The target was the phosphocarrier protein HPr from Bacillota, a small protein that relays phosphate during bacterial sugar uptake. The binder was an antibody Fv, with its heavy and light chains each numbered sequentially.

Target sequence: MKQFSYTITGEQGLHARGAGKLVKEAQNFMSNISIVYNQRIENLKRLFTVACLGVKQGDLVTIRVEGNDEAEAATTLENYFRENL

Starting binder: VH: QVQLVQSGAEVKKPGSSVKVSCKASGGSINDYIIGWVRQAPGQGLEWVGSVVALFDFENYARKFQGRVTITADKSSNIAYMELTSLRFEDTAVYYCARQEIRGYSYGSYRFDGGLKVWGQGTTVTVSS VL: QSALTQPPSASGSPGQSVTISCTGTYNDIGYENYFSWYQQHAGKVPKLMIFENSKRASGVPDRFSGSKSGNTASLTVSGLQAEDEADYYCSSEGESRTSLVFGGGTKLTVL

Computed backbone of the complex, before any changes:
């Protein structure tokens, strides 16, 4: 299992379009991928779930990745967060 | 009143491509999920894929992955379905249909769960 | 092939009730288990009858009812009328609630 935490810096937070793009990135990988936020653990591949989390600028999220491609997935997702969120 | 109006019937050769349009009226395409459903002659309904313009998100049935592209043009309120490498078995009526996205509060979305409004269908015939 | 199993046909006499079943065949299909039902008369576009398991679409008579138990949805048509003769399809929403799976359809005959 790999995981990382990230503090959202974008003023838009994780809104509908940002959620959609993030979900697409997560769906490229075979690993199970979870987002941990406000004591919730949710599947990062589920558009409805991610879009409804309400993650805002300044909020901390933790991404958990478990599977055969977990190392590549965690690295790609962490870079995605840093570059886009 | 929301309506979905599709482009006209098409006759195509095997190996070619088809692009069907679906124009929404009576609301913004951002408020809907536009799904594409086909029905081959004498056969049942088959989901091809959907676009969620609000989220810039597309999803396709596994069977069509790699051959289908579904897009939405928010400025014209038109969704498109393009199917490539056409086969005889792709002969069908292709429907667009919509389901609503409802927000109860900021950052919270709910879906009605059903395809409430259907386009008239576009007959695509693949023949040599 | 469909991940949702429906009987290929059903029948009843005018005034009777008929129930059409729809059972999921994949483990993660409809993980929130939201089922919908569509009616299609020959040569017509499909019409939404039931959504979110049991909610009737606008203009659908109350003799159409839907229910769900586990991974099985049911459409019950009471007080059968001749115009109820049609094909009926169930559907379930997928993981993102933006994908759909349809059953193979049930031809309802009114005898």
């Amino acid at each position: 299992m790999k995981q990382f935490s990230y503090t959202i810096t974008g003023e838009q937070g994780l809104h509908a379009r940002g959620a959609g793009k993030l979900v697409k990135e997560a769906q490229n990988f075979m690993s199970n991928i979870s987002i941990v936020y406000n004591q919730r653990i949710e599947n990062l591949k589920r558009l409805f779930t991610v879009a409804c989390l309400g993650v805002k600028q300044g909020d901390l999220v933790t991404i958990r990745v478990e599977g055969n491609d977990e190392a590549e997935a965690a690295t790609t997702l962490e870079n995605y967060f840093r570059e886009n969120l | 009143q929301v309506q979905l109006v599709q482009s006209g019937a098409e006759v195509k050769k095997p190996g070619s491509s088809v692009k069907v349009s679906c124009k929404a009226s009576g609301g913004s395409i951002n408020d809907y999920i536009i799904g594409w459903v086909r029905q081959a002659p004498g056969q049942g309904l088959e989901w091809v894929g959907s676009v969620v313009a609000l989220f810039d998100f597309e999803n396709y049935a596994r069977k069509f992955q790699g051959r289908v592209t579904i897009t939405a043009d928010k400025s014209s309120n038109i969704a498109y379905m393009e199917l490539t490498s056409l086969r005889f078995e792709d002969t069908a009526v292709y429907y667009c249909a919509r389901q609503e996205i409802r927000g109860y509060s900021y950052g919270s979305y709910r879906f009605d769960g059903g395809l409430k409004v259907w386009g008239q269908g576009t007959t695509v015939t693949v023949s040599s | 092939q469909s991940a949702l199993t429906q009987p290929p046909s059903a029948s009843g006499s005018p005034g009777q009730s008929v129930t059409i079943s729809c059972t999921g065949t994949y483990n993660d299909i409809g993980y929130e288990n939201y089922f919908s039902w569509y009616q299609q008369h020959a040569g017509k576009v499909p019409k939404l009858m039931i959504f979110e398991n049991s909610k009737r679409a606008s203009g659908v008579p109350d003799r159409f009812s839907g229910s769900k138990s586990g991974n099985t949805a049911s459409l019950t048509v009471s007080g059968l009328q001749a115009e109820d003769e049609a094909d009926y399809y169930c559907s379930s929403e997928g993981e993102s609630r933006t994908s759909l799976v349809f059953g193979g359809g049930t031809k309802l005959t009114v005898l």

The site on HPr included a helical stretch from Ala16 to Gln27, a loop carrying Lys45 and Arg46, and another helical stretch with Leu47, Phe48, Ala51 and Cys52. Every structure and binding outcome here came from computation, not experiment. Each trial added mutations to the parent sequence, meaning the best design so far, and was compared with it. The starting binder had no reliable modelled position on the target.

The first trial, heavy F111K in CDR-H3, was predicted to be helpful. No contacts could be assigned to the original phenylalanine, but Lys111 lay against the target's Phe48. Lysine has a long hydrocarbon stem that can rest on an aromatic ring, which may explain the fit. This variant became the parent sequence.

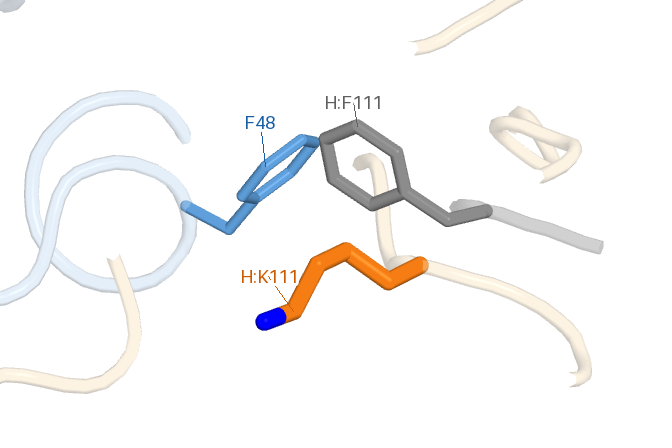
Heavy F111K beside the target's Phe48, with the old side chain gray, the new one orange and target residues blue. The close-ups each come from a single predicted structure, whose polar contacts are dashed; only those that persist from model to model count as bonds in the text.

In the second trial, heavy F57W in CDR-H2 was predicted to be very damaging. Phe57 had nestled among the target's Gly20, Val23, Lys24, Gln27 and Leu47, whereas the tryptophan variant could not be placed with confidence. A glycine leaves a shallow hollow on a helix, and the larger indole ring may have overfilled this one.

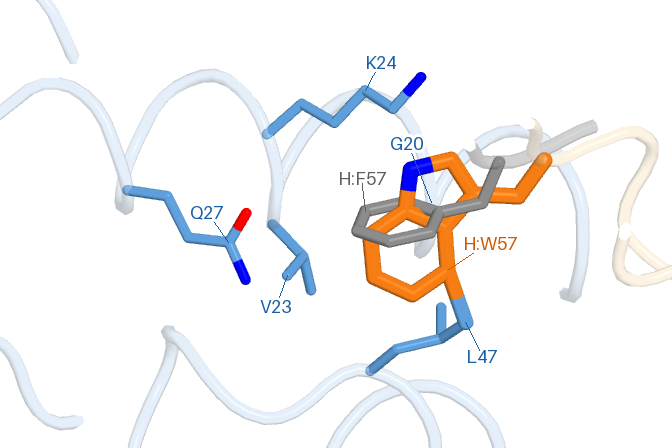
Heavy F57W with the target's Gly20, Val23, Lys24, Gln27 and Leu47.

With heavy K111M, the third trial, the modelled interaction got weaker. Lys111 had rested on the target's Phe48, and methionine left the binding position uncertain. Since both phenylalanine and methionine fared worse than lysine, a hydrophobic side chain alone was apparently not enough, and the charged tip may have mattered.

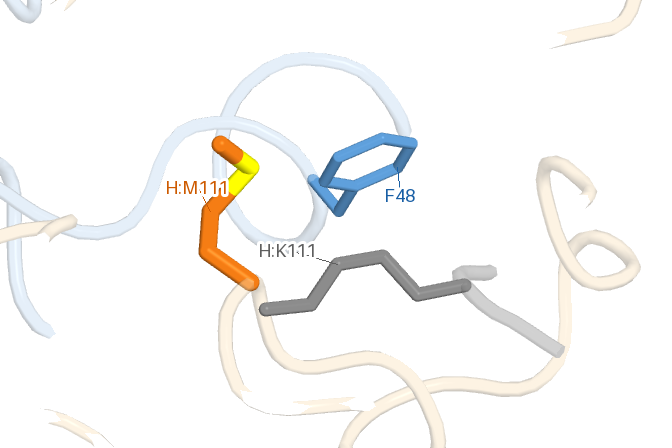
Heavy K111M, overlaid on the parent's pose, with the target's Phe48.

The fourth trial combined heavy I33K and G107F and was strongly disfavored by the calculation. Ile33 in CDR-H1 had leaned on the target's Phe48, and Gly107 in CDR-H3 had grazed its Cys52. The variant had no dependable placement. A buried charge or an oversized ring could have been responsible, but their effects were not separated.

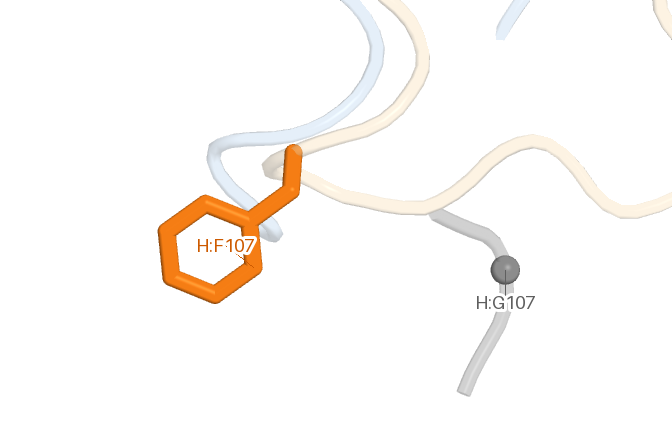
Heavy G107F, overlaid on the parent's pose, with no target residue near enough to draw.

Heavy F57V, the fifth trial, was expected to give a weaker binder. The ring that had reached from the target's Gly20 and Val23 across to Leu47 was gone, and the model no longer settled on a pose. With tryptophan also disfavored, this spot seemed to need a side chain of about phenylalanine's size.

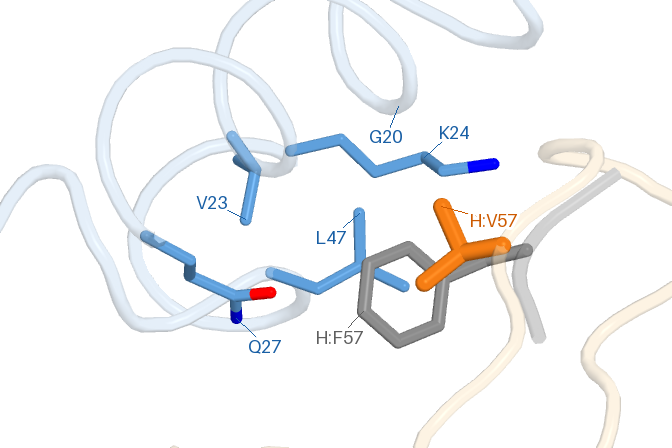
Heavy F57V with the target's Gly20, Val23, Lys24, Gln27 and Leu47.

The sixth trial paired heavy F55I with light R97F, and the modelled interaction got much weaker. Phe55 in CDR-H2 had covered the target's Ala16, Leu47, Phe48 and Ala51, while Arg97 in CDR-L3 had sat near the target's similarly charged Arg46. No trustworthy pose remained. Isoleucine may have covered that hydrophobic patch poorly, although either mutation could have caused the loss.

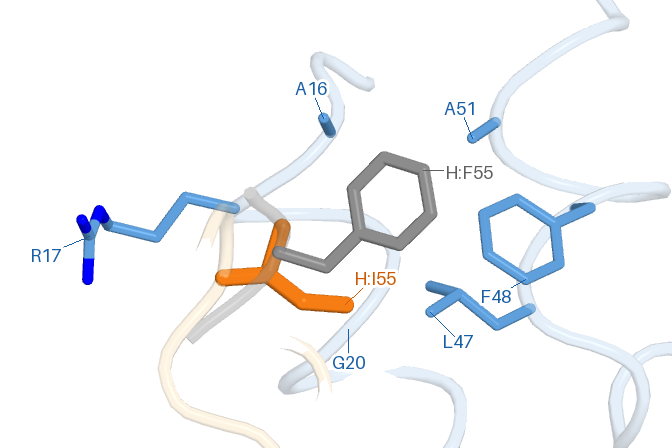
Heavy F55I with the target's Ala16, Arg17, Gly20, Leu47, Phe48 and Ala51.

Heavy E58H and light T98I, in the seventh trial, were together predicted to be harmful. Glu58 had made a backbone hydrogen bond with the target's Lys24, and Thr98 had brushed its Gln27 and Leu47. The new contacts could not be established. Removing an acid near a lysine was one plausible cost.

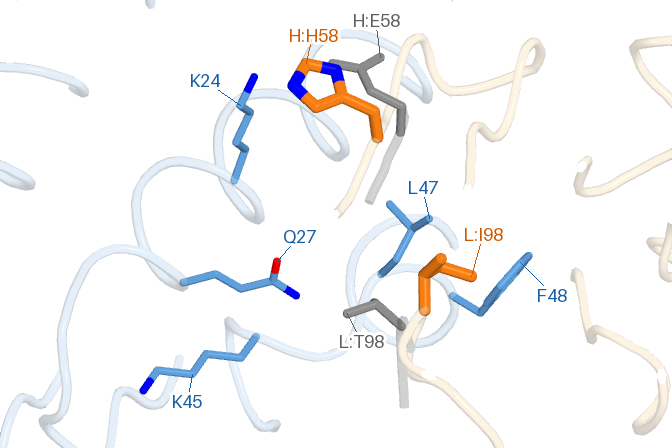
Light T98I and heavy E58H with the target's Lys24, Gln27, Lys45, Leu47 and Phe48.

In the eighth trial, heavy D56T with light R97G was predicted to be tolerated, with little net change. Asp56 had packed against the target's Arg17 and formed a salt bridge with it, while threonine only skimmed it. Gly97 removed a positive charge near the target's Arg46, which gained a salt bridge to light Asp28. Loss and gain may have cancelled, and the parent sequence was kept.

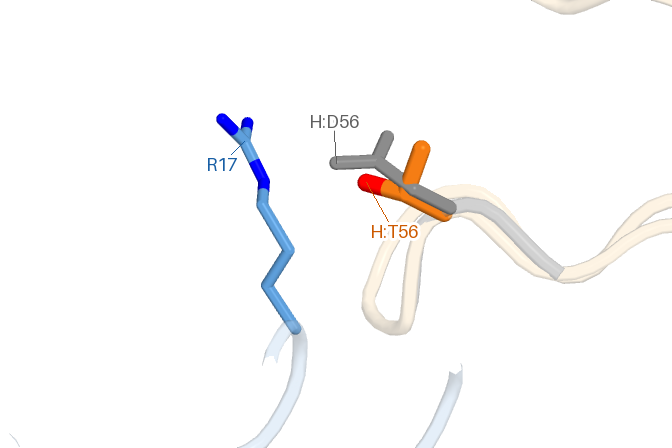
Heavy D56T with the target's Arg17.

The ninth trial, light G94T with S96T in CDR-L3, was favored by the calculation. Position 94 had no steady target contact before or after, and position 96 lay against the target's Lys45 in both versions. Nearby, light Glu95 gained a backbone hydrogen bond to the target's Arg46, while light Tyr31 lost its packing on that residue. Threonine's branched side chain restricts the backbone, so the pair may have helped by reshaping the loop. Both mutations were carried forward.

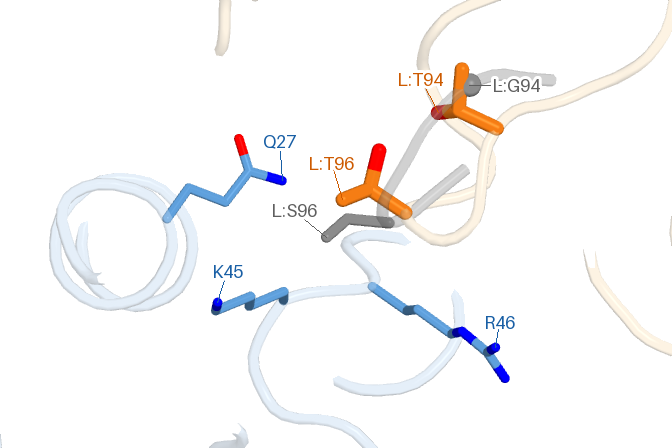
Light S96T and G94T with the target's Gln27, Lys45 and Arg46.

Heavy I33V with V52I, the tenth trial, was predicted to be advantageous. Shortening residue 33 left it only just in reach of the target's Phe48. Lengthening residue 52, in CDR-H2, shifted its packing from the target's Leu47 to Phe48. In effect a methyl group moved between the positions, perhaps fitting the ring more snugly. The pair entered the parent sequence together.

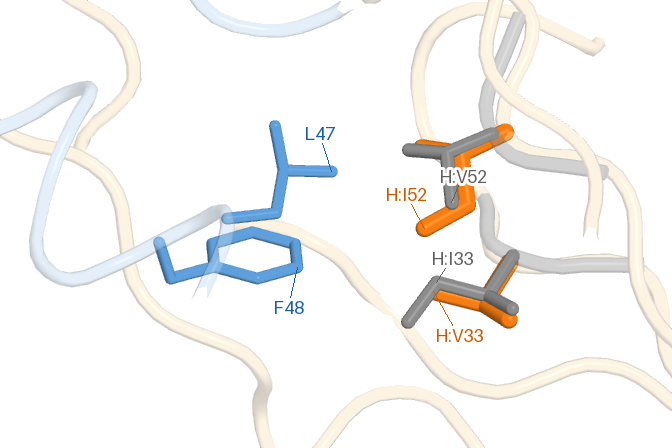
Heavy V52I and I33V with the target's Leu47 and Phe48.

For the eleventh trial, heavy G107N with light R97G, the modelled interaction got weaker. Gly107 had lightly touched the target's Ala51 and Cys52; asparagine pressed on Cys52 and Gly54, and heavy Tyr106 gained packing on the target's His15 and a hydrogen bond to its Gln12 backbone. However, Arg97 now packed on the target's Arg46 in the parent sequence, and glycine gave up most of that contact. Added contacts did not ensure a better prediction.

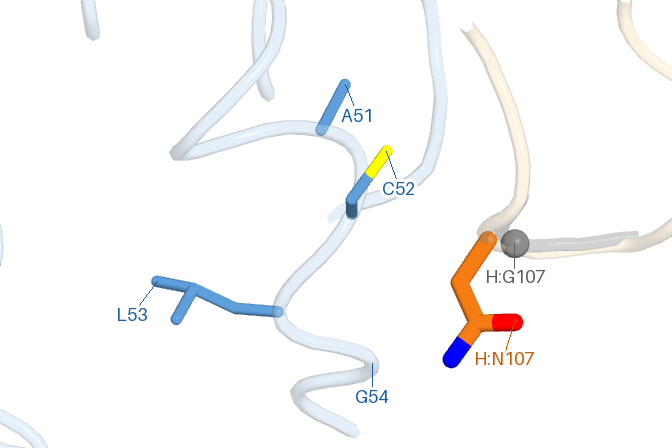
Heavy G107N with the target's Ala51, Cys52, Leu53 and Gly54.

Light R97G alone, in the twelfth trial, was disfavored by the calculation. Glycine scarcely reached the target's Arg46. Arginines can stack despite their like charges, so the lost packing may have outweighed any relief from repulsion. That would also fit the neutral eighth trial, whose parent lacked this packing, though a second mutation clouded that comparison.

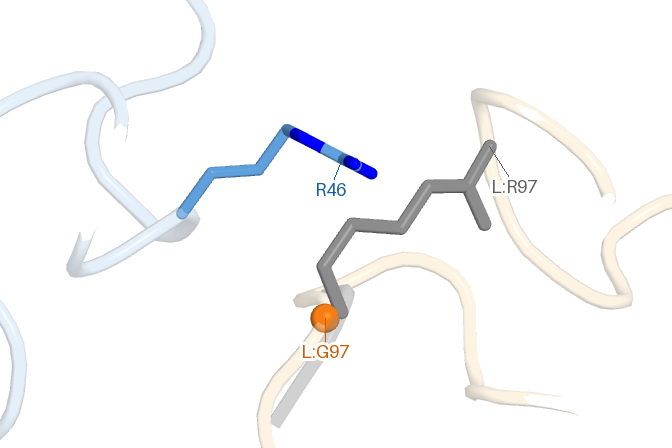
Light R97G with the target's Arg46.

The thirteenth trial joined heavy K116D to light R97G and was expected to yield a weaker binder. Position 116 in CDR-H3 made no lasting target contact as either residue, and Gly97 lost touch with the target's Arg46, on which light Tyr31 packed instead. The backbone hydrogen bond to the target's Lys24 passed from heavy Asp56 to Glu58, and heavy Phe57 slipped off the target's Val23. The charge reversal evidently did not make up for the missing arginine.

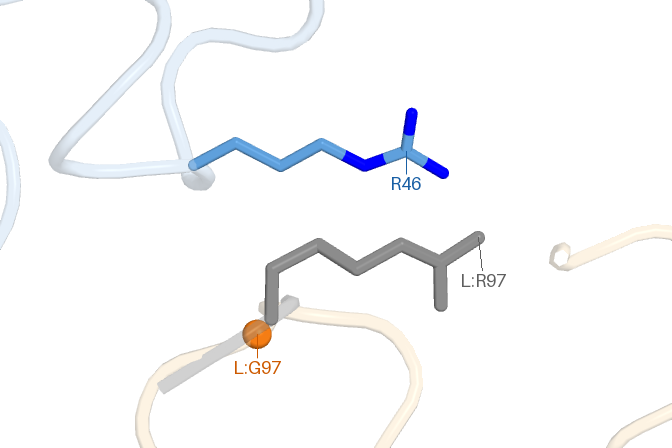
Light R97G with the target's Arg46.

In the fourteenth trial, heavy S28N with F57V was predicted to be very harmful. Residue 28 in CDR-H1 had no steady hold on the target either way. Val57 still met the target's Gly20, Lys24 and Leu47 but fell short of Val23 and Gln27. Heavy Asp56 lost its hydrogen bond to Lys24, and light Thr98 its packing on Leu47. An underfilled hollow was the likelier cause, given the earlier result for valine alone.

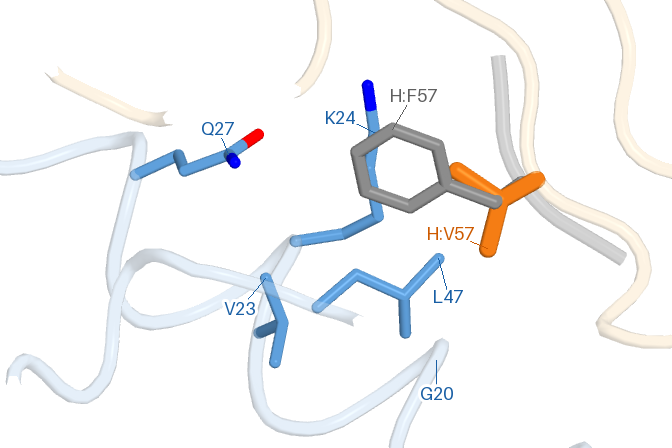
Heavy F57V with the target's Gly20, Val23, Lys24, Gln27 and Leu47.

Heavy F57V with G107N, the fifteenth trial, made the modelled interaction far weaker. The parent had Phe57 seated by the target's Gly20 and Gly107 just meeting Ala51 and Cys52, but the variant could not be positioned reliably. This again fitted a need for the ring at 57, although the asparagine's share was unknown.

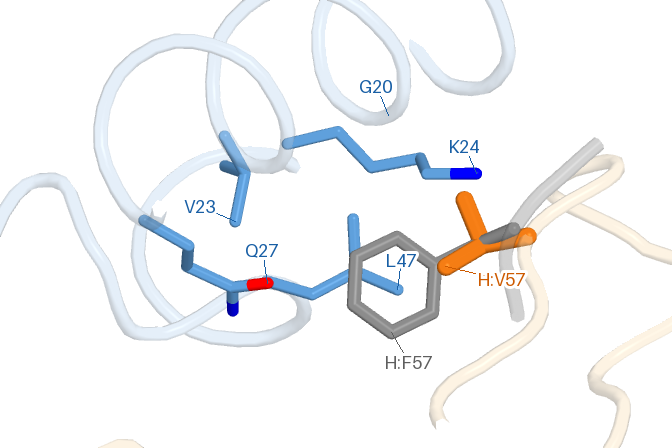
Heavy F57V with the target's Gly20, Val23, Lys24, Gln27 and Leu47.

The sixteenth trial, heavy G107N with L115M, was predicted to be damaging. Asn107 again replaced glycine's light touch with packing on the target's Cys52 and Gly54, while residue 115 in CDR-H3 had no stable target contact in either form. Heavy Asp56 traded its hydrogen bond to the target's Lys24 for a salt bridge with Arg17. These contacts did not clearly explain the decline.

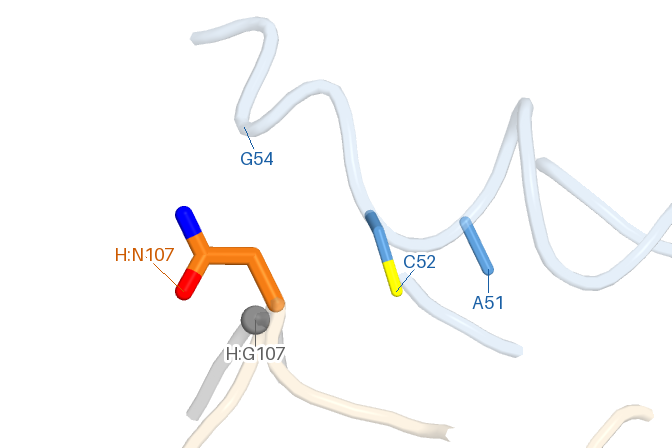
Heavy G107N with the target's Ala51, Cys52 and Gly54.

The best design overall came from the tenth trial and carried heavy I33V, V52I and F111K with light G94T and S96T. It was expected to be a much stronger binder than the start, although its modelled interface was only moderately confident.

Final binder: VH: QVQLVQSGAEVKKPGSSVKVSCKASGGSINDYVIGWVRQAPGQGLEWVGSVIALFDFENYARKFQGRVTITADKSSNIAYMELTSLRFEDTAVYYCARQEIRGYSYGSYRKDGGLKVWGQGTTVTVSS VL: QSALTQPPSASGSPGQSVTISCTGTYNDIGYENYFSWYQQHAGKVPKLMIFENSKRASGVPDRFSGSKSGNTASLTVSGLQAEDEADYYCSSETETRTSLVFGGGTKLTVL

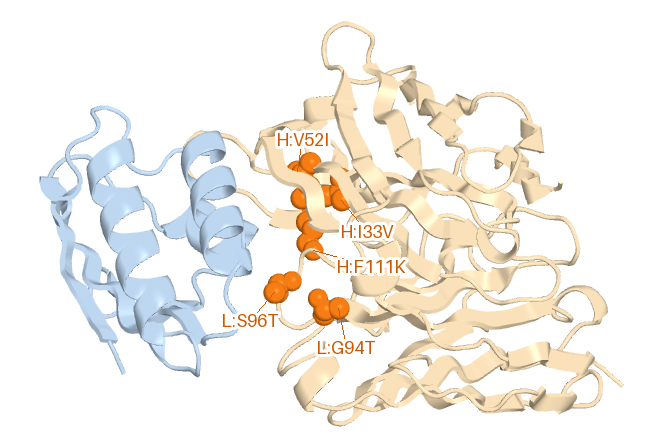
The final complex, with the target pale blue, the binder pale orange and side chains that differ from the start as orange spheres.

For this target, the predictions favored close hydrophobic packing around Leu47 and Phe48. Heavy Phe57 filled the space between the target's Gly20, Val23 and Leu47, while heavy Phe55 covered its Ala16, Leu47, Phe48 and Ala51. Heavy Ile52, Ile101, Tyr109 and Lys111 surrounded the target's Phe48, with lysine preferred at 111 over phenylalanine or methionine, and light Thr98 rested on Leu47.

At the target's positively charged rim, the favored design placed heavy Asp56 against Arg17 and heavy Glu58 in a salt bridge with Lys24. Light Glu95 and Arg97 engaged the target's Arg46, in a loop that did better with threonines at 94 and 96. The predictions argued against a larger or smaller residue at heavy 57, and against removing light Arg97 merely because it faced a like charge. Replacing heavy Gly107 or Phe55, or putting lysine at heavy 33, also appeared only in disfavored designs, though none of those mutations was tested alone.